Q: The target is a PadR family transcriptional regulator from an Armatimonadota bacterium: MPRGYCHRHGAPHSVCGCGMGRLSRLVEPAVLYLVATGQANHGYDLVTEANELCLTDSTIDTAAIYRVLRDLEEQGCVVSSWDTGGSGPARRVYQVTAAGRERLARWVDHIERWSSNMQQFVQRYRALGSKSPS

The starting minibinder is: SLEELRRREMRKLKKEIEKVAKEFAEQLIEIAKEAKGRFGRDLLALFMVITEMVEMADDPNVPNEIVERAFKKNKRYMRKAIRKLRRKVRRAN

Modelled complex:
Amino acid sequence: MPRGYCHRHGAPHSVCGCGMGRLSRLVEPAVLYLVATGQANHGYDLVTEANELCLTDSTIDTAAIYRVLRDLEEQGCVVSSWDTGGSGPARRVYQVTAAGRERLARWVDHIERWSSNMQQFVQRYRALGSKSPS
Amino acid sequence: SLEELRRREMRKLKKEIEKVAKEFAEQLIEIAKEAKGRFGRDLLALFMVITEMVEMADDPNVPNEIVERAFKKNKRYMRKAIRKLRRKVRRAN
């Protein structure tokens, strides 16, 4: 099925919001969340912690994390600096901006809506399955 | 002038950083071959330390003194981490 079009609703997925690609897009909100809450602030820790969140349907590799960080920095959602004072090696570290916090909030609203829609579908299916042969 | 001296010192430092980064990368490639697909996360983490070491030297907003201090720190870290990873690979073989 074409990624940009929803045949069930006769509209682009951007309009109907039911595209399967949403799960692969959850790398960005995972990164924003981890940086914003202080749970991780450099690329390698972000790879580990983002995978622990289990928001995507597949393992997130290092390249995906760094691509998201680059895109977010270019868009003004995070900033980076060098941490040279820690016990480990000197590393590039990230902090979320006000714009990044706003973007994360919008992602949370989207995720809440998606989750509600998915739960409604599961409930409808399971209501059918409540018919028991005896 | 003082500015000319600082620029010369930074160029010399950057050349040394690039040389050392190449040497570490060659060592990691050798370890990767010996590891035969194992320890990929450890190897990637160390390649990132090398990459960021070079990126810091190229960042015009980082003073020479900070770059030099970070380079010395990362050099010590990489040497220790490479020795540790080699031992892990040999024990796994």

How does it sit?

A: Its second helix lies against target Y44, Y66, W82 and R92, while its third follows the target loop from T84 to A90. All structures and binding outcomes here are computational estimates, and none has been measured.

Q: Binder E55, in the second helix, touches target W82 and forms a salt bridge with target R92. Binder Y77, in the third, rests on target P89. What do E55K and Y77F do?

A: Predicted affinity is lower, and the mutant's placement is uncertain. Lysine beside target R92 would replace attraction with repulsion, though Y77F may contribute too.

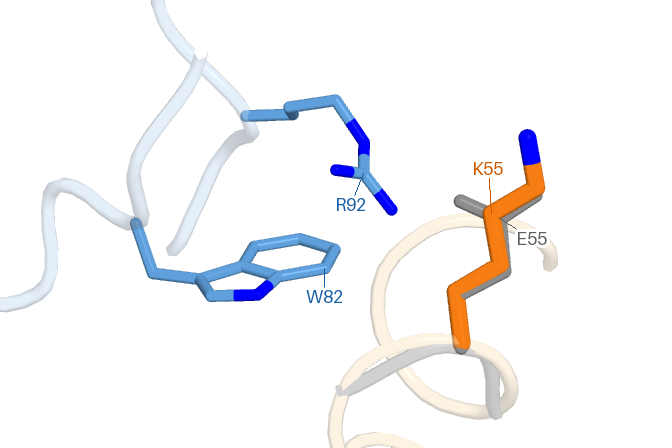
E55K overlaid on the parent pose near target W82 and R92, with the old side chain gray, the new orange and target residues blue. These views use one predicted model apiece and draw its polar contacts as dashes; a bond that most other predictions lack is treated as absent in the text.

Q: Binder E52 touches target W82 and hydrogen-bonds to the R92 backbone. Binder D59 bonds to target W82, and binder K73 to the target backbone at T84, G86 and G88. What about E52W, E55V, D59W and K73H?

A: The modelled interface deteriorates sharply, leaving no reliable pose. Several polar links are at stake together, so no single mutation can be blamed.

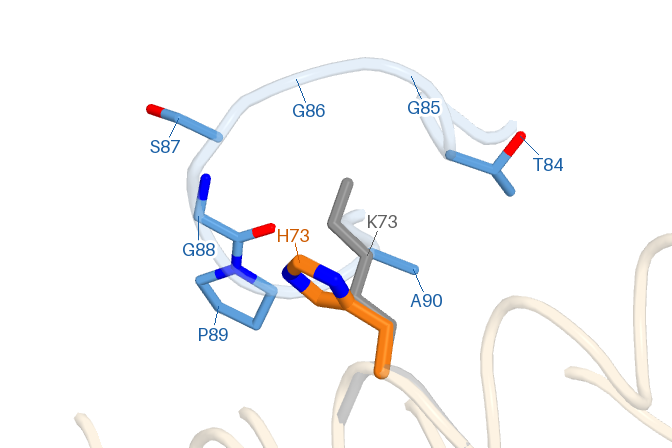
K73H overlaid on the parent pose beside target T84 through A90.

Q: Binder M48, in the second helix, leans on target Y66. What happens with M48L, E52Y, E55Q and D59N?

A: Predicted affinity is much lower, and the binder's position is unclear. Neutralizing three acidic residues near target W82 and R92 may remove useful attraction.

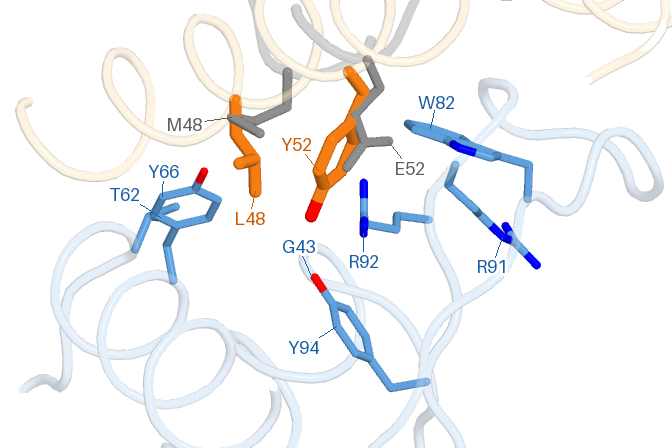
E52Y and M48L with target Y66, W82 and R92.

Q: And M48F at that Y66 contact, with A21L in the first helix, where alanine has no steady target contact?

A: The modelled interface is essentially unchanged, so the parent sequence stays. Binder L21 makes no lasting contact either. Binder F48 reaches target G43, Y44 and T62 as well as Y66, suggesting room for a ring, though the wider contact brings no evident gain.

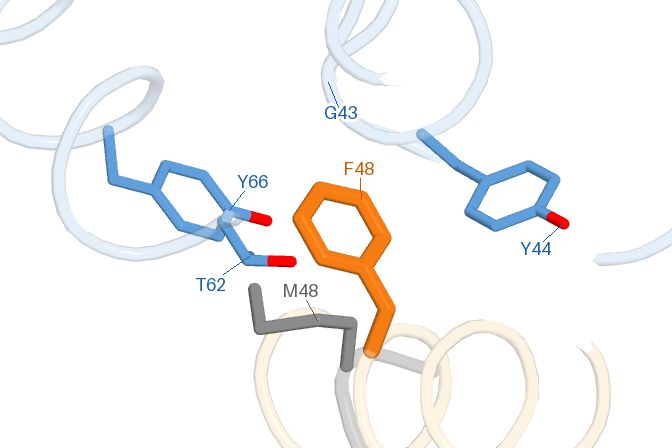
M48F among target G43, Y44, T62 and Y66.

Q: How do K73A and Y77F fare, where the binder holds the target loop's backbone and P89?

A: The pair is predicted to weaken binding, with no dependable pose. Alanine cannot supply lysine's hydrogen bonds, a plausible cause, although the lost tyrosine hydroxyl could also matter.

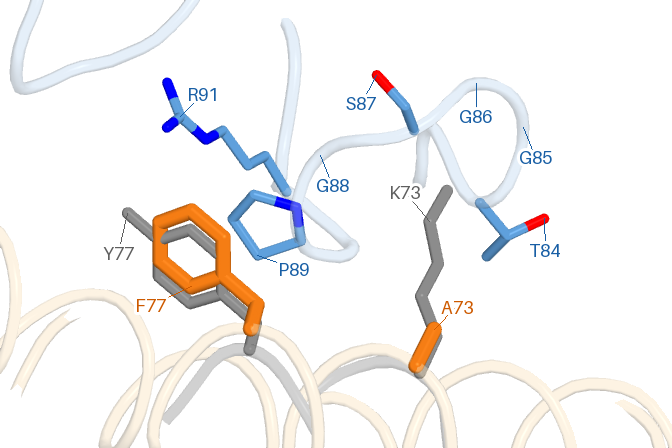
K73A and Y77F along target T84 through P89.

Q: What if E52L and E55F replace the binder's two glutamates beside target W82 and R92?

A: Predicted affinity is far lower, and the arrangement is unresolved. Neither side chain can form a hydrogen bond or salt bridge with target R92, and their hydrophobic surface apparently fails to compensate.

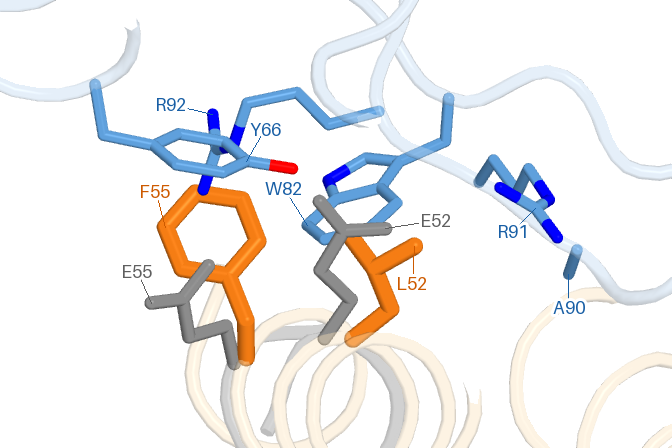
E52L and E55F overlaid on the parent pose near target Y66, W82 and R92.

Q: What about M48W and E52W, at the contacts with target Y66 and with target W82 and R92?

A: The modelled interface improves greatly, and this mutant becomes the parent sequence. Binder W48 touches target G43, Y44, V47, T62, I65 and Y66, hydrogen-bonding to T62. Binder W52 lies against target H42, W82, R91 and R92. Binder L44 now meets target Y44 and V47, and binder E55 gains a hydrogen bond to target Y66.

The broad rings probably fill space the old residues left open, though their shares cannot be separated. E52W also appeared in an earlier mutant that lost E55, D59 and K73, so its surroundings seem to matter.

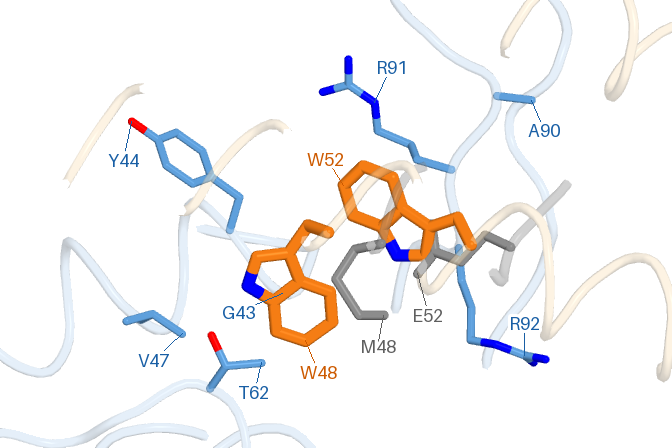
E52W and M48W with target G43, Y44, V47, T62, R91 and R92.

Q: Binder N74, in the third helix, touches target P89 and A90 and bonds to the A90 backbone. What do N74M and Y77F do?

A: They are predicted to weaken binding greatly. Binder F77 still meets target P89, but binder M74 only grazes it and loses the backbone bond. Further off, binder L44 and W48 lose target V47, and W48 loses its bond to target T62. Methionine may fit the loop poorly and shift the binder.

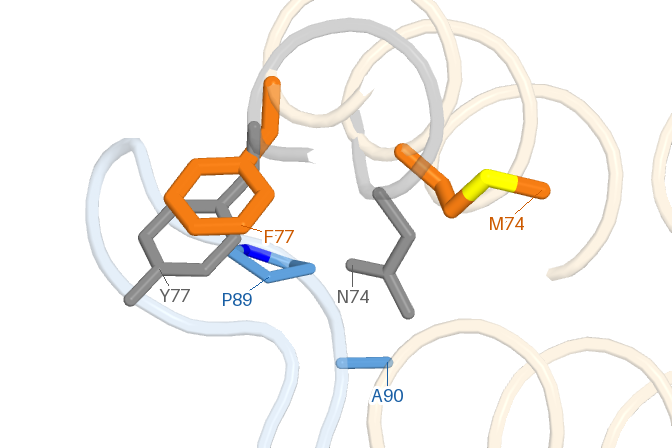
N74M and Y77F beside target P89 and A90.

Q: And N74M with E55V, at the glutamate that now links target Y66, W82 and R92?

A: Again predicted affinity is much lower, this time without a trustworthy pose. Giving up polar links at two separate sites is a likely reason.

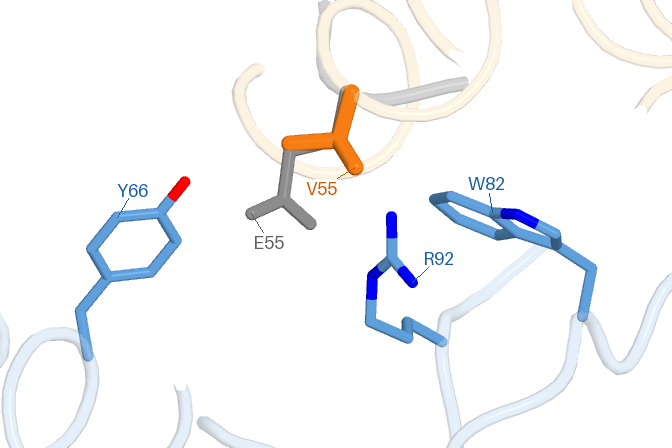
E55V overlaid on the parent pose near target Y66, W82 and R92.

Q: Binder L44, in the second helix, touches target Y44 and V47. How does L44I with E55L fare?

A: The modelled interface deteriorates markedly. Binder I44 keeps target Y44 but loses V47. Binder L55 still touches target Y66 and W82, without the hydrogen bond or the R92 salt bridge. This suggests that mere contact cannot replace the carboxylate, though L44I may share the cost.

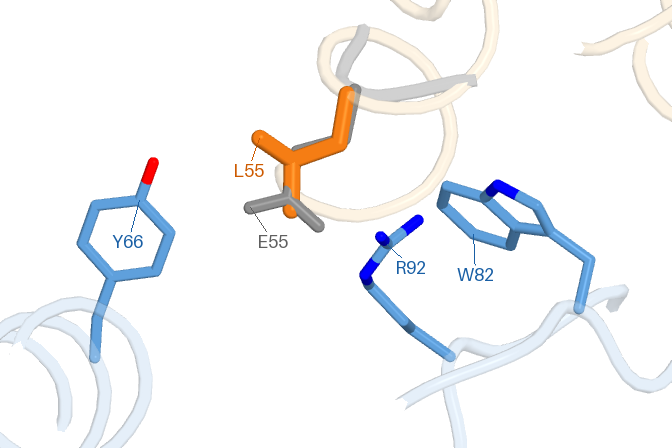
E55L with target Y66, W82 and R92.

Q: Binder R41 just brushes target Y44 and E52, and binder I66 grazes target T84. What about R41I and I66F, plus N74S and Y77F by target P89?

A: A large drop in affinity is predicted, and the binder has no clear placement. The old contacts don't single out a cause.

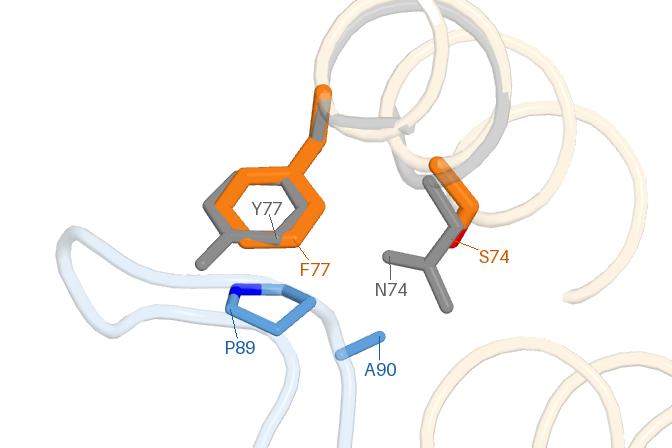
Y77F and N74S overlaid on the parent pose beside target P89 and A90.

Q: Binder A45 touches target Y44, and binder W52 spans target H42, W82, R91 and R92. What comes of A45V and W52L?

A: This mutant is predicted to weaken binding severely, and its pose is uncertain. Leucine probably cannot cover the surface tryptophan does, and valine is less suited to a helix than alanine.

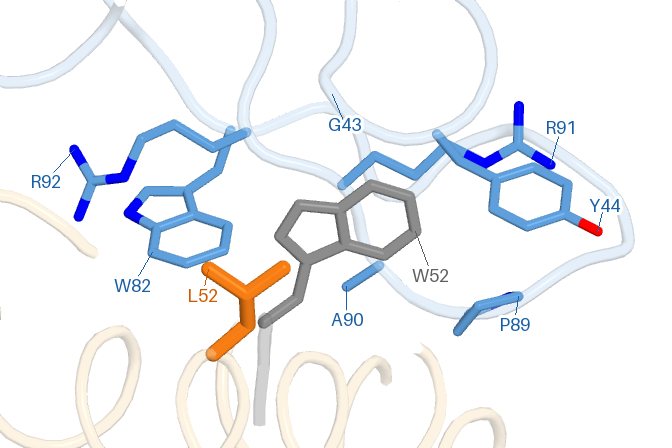
W52L near target W82, A90, R91 and R92.

Q: Binder M56, in the second helix, touches target W82, while N61, in the following loop, has no stable contact. What about M56I and N61R, with A45Y by target Y44 and N74T by target P89 and A90?

A: Predicted affinity is higher, and all four mutations enter the parent sequence. Binder Y45, I56 and T74 keep target Y44, W82 and P89 respectively. Binder R61 hydrogen-bonds to target S80, including its backbone, despite sitting near the like-charged R92. These new bonds may outweigh losing the bonds from binder position 74 to target A90 and binder W48 to target T62, but no mutation is isolated.

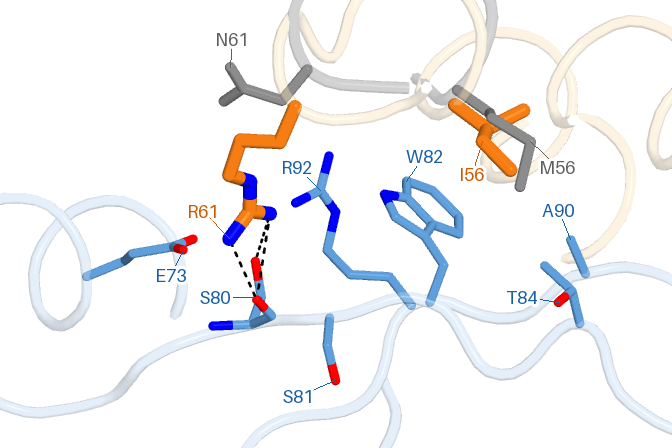
M56I and N61R with target S80, W82 and R92.

Q: Binder V49, in the second helix, touches target P89, and binder D59 now also forms a salt bridge with target R92. What do Y45P, V49K, E55Q and D59S do?

A: The modelled interface deteriorates badly, with no settled pose. Proline may disrupt the helix, lysine puts charge at a nonpolar contact, and both acidic partners of target R92 disappear.

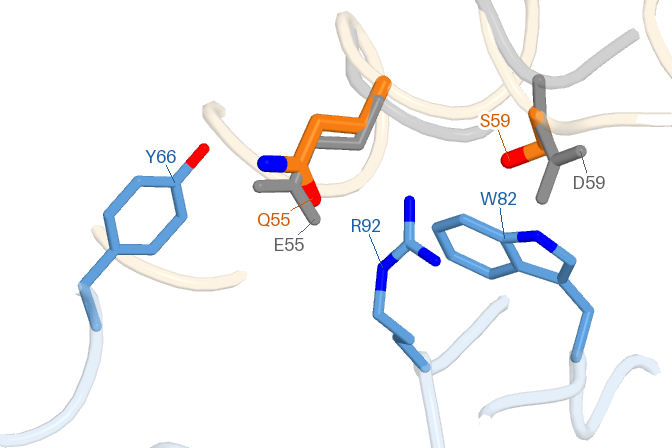
E55Q and D59S overlaid on the parent pose near target Y66, W82 and R92.

Q: What of V49E and I56L, at the binder's contacts with target P89 and W82?

A: Predicted affinity is far lower, and the docking is unreliable. A carboxylate against proline would probably be costly to bury, and leucine's different branching may matter too.

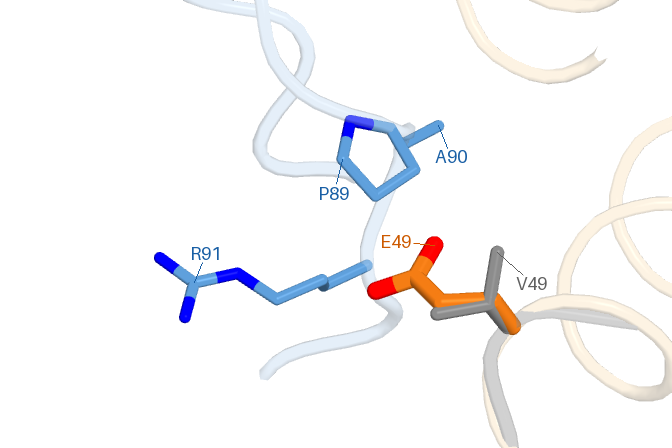
V49E overlaid on the parent pose beside target P89, A90 and R91.

Q: How about Y45L and I56F, where the binder meets target Y44 and W82?

A: Together they are predicted to weaken binding substantially, leaving the pose in doubt. Phenylalanine may crowd target W82 where methionine and isoleucine fit. Size alone doesn't explain position 45, which accepts both alanine and tyrosine.

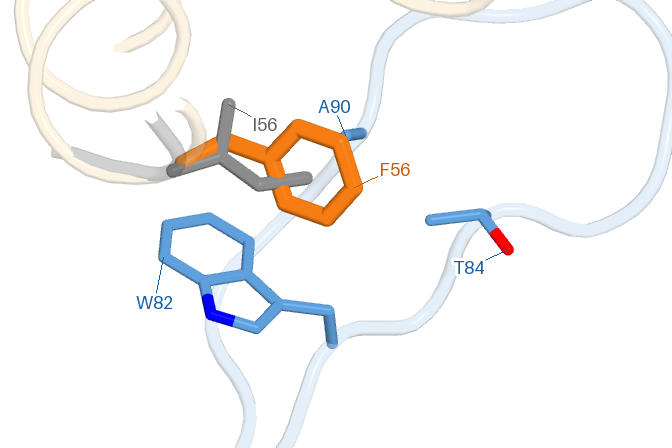
I56F overlaid on the parent pose near target W82, T84 and A90.

Q: Binder K73 now bonds to the target backbone at T84 and G86, and binder Y77 still rests on target P89. What about K73L with Y77F?

A: The modelled interface deteriorates steeply, and no pose is convincing. Leucine, like alanine, has no amino group to offer the loop's carbonyls, which may explain it. Y77F never appears alone, so its own effect is unknown.

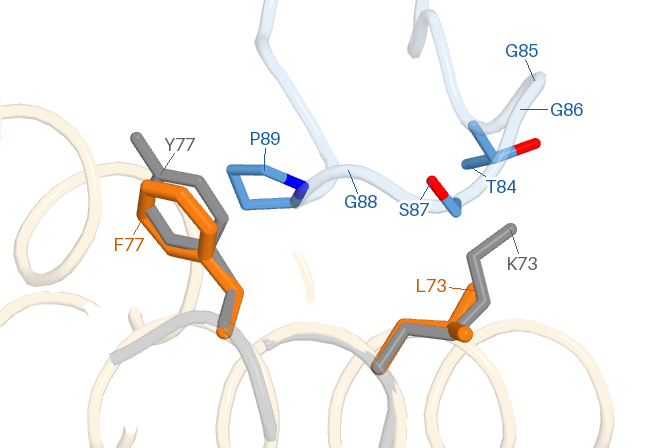
K73L and Y77F overlaid on the parent pose along target T84 through P89.

Q: Which design comes out best?

A: The one carrying A45Y, M48W, E52W, M56I, N61R and N74T. Its interface is confidently modelled, and its predicted affinity is far higher than the starting design's.

Its sequence is: SLEELRRREMRKLKKEIEKVAKEFAEQLIEIAKEAKGRFGRDLLYLFWVITWMVEIADDPRVPNEIVERAFKKTKRYMRKAIRKLRRKVRRAN

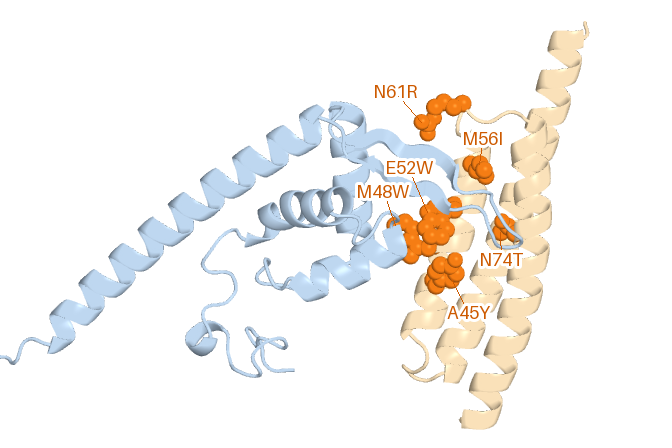
The final complex, with the target pale blue, the binder pale orange and side chains that differ from the start as orange spheres.

Q: What does this target want from a binder?

A: The predictions favor tryptophans together at binder positions 48 and 52, one against target G43, Y44, V47 and T62, the other against target H42, W82, R91 and R92. They favor keeping binder E55 and D59, which pair with target R92 and hydrogen-bond to target Y66 and W82 respectively, and binder K73 for the target loop's backbone.

Around these, binder L44 and Y45 cover target Y44, binder I56 and V62 meet target W82, and binder V49, T74 and Y77 meet target P89. Binder R61 adds bonds to target S80.

The changes to avoid, on these predictions, are replacing binder E55 or K73, shrinking W52 to leucine, charging position 49, and introducing proline at 45, phenylalanine at 56 or methionine at 74. Each warning is an inference from mutations made in combination.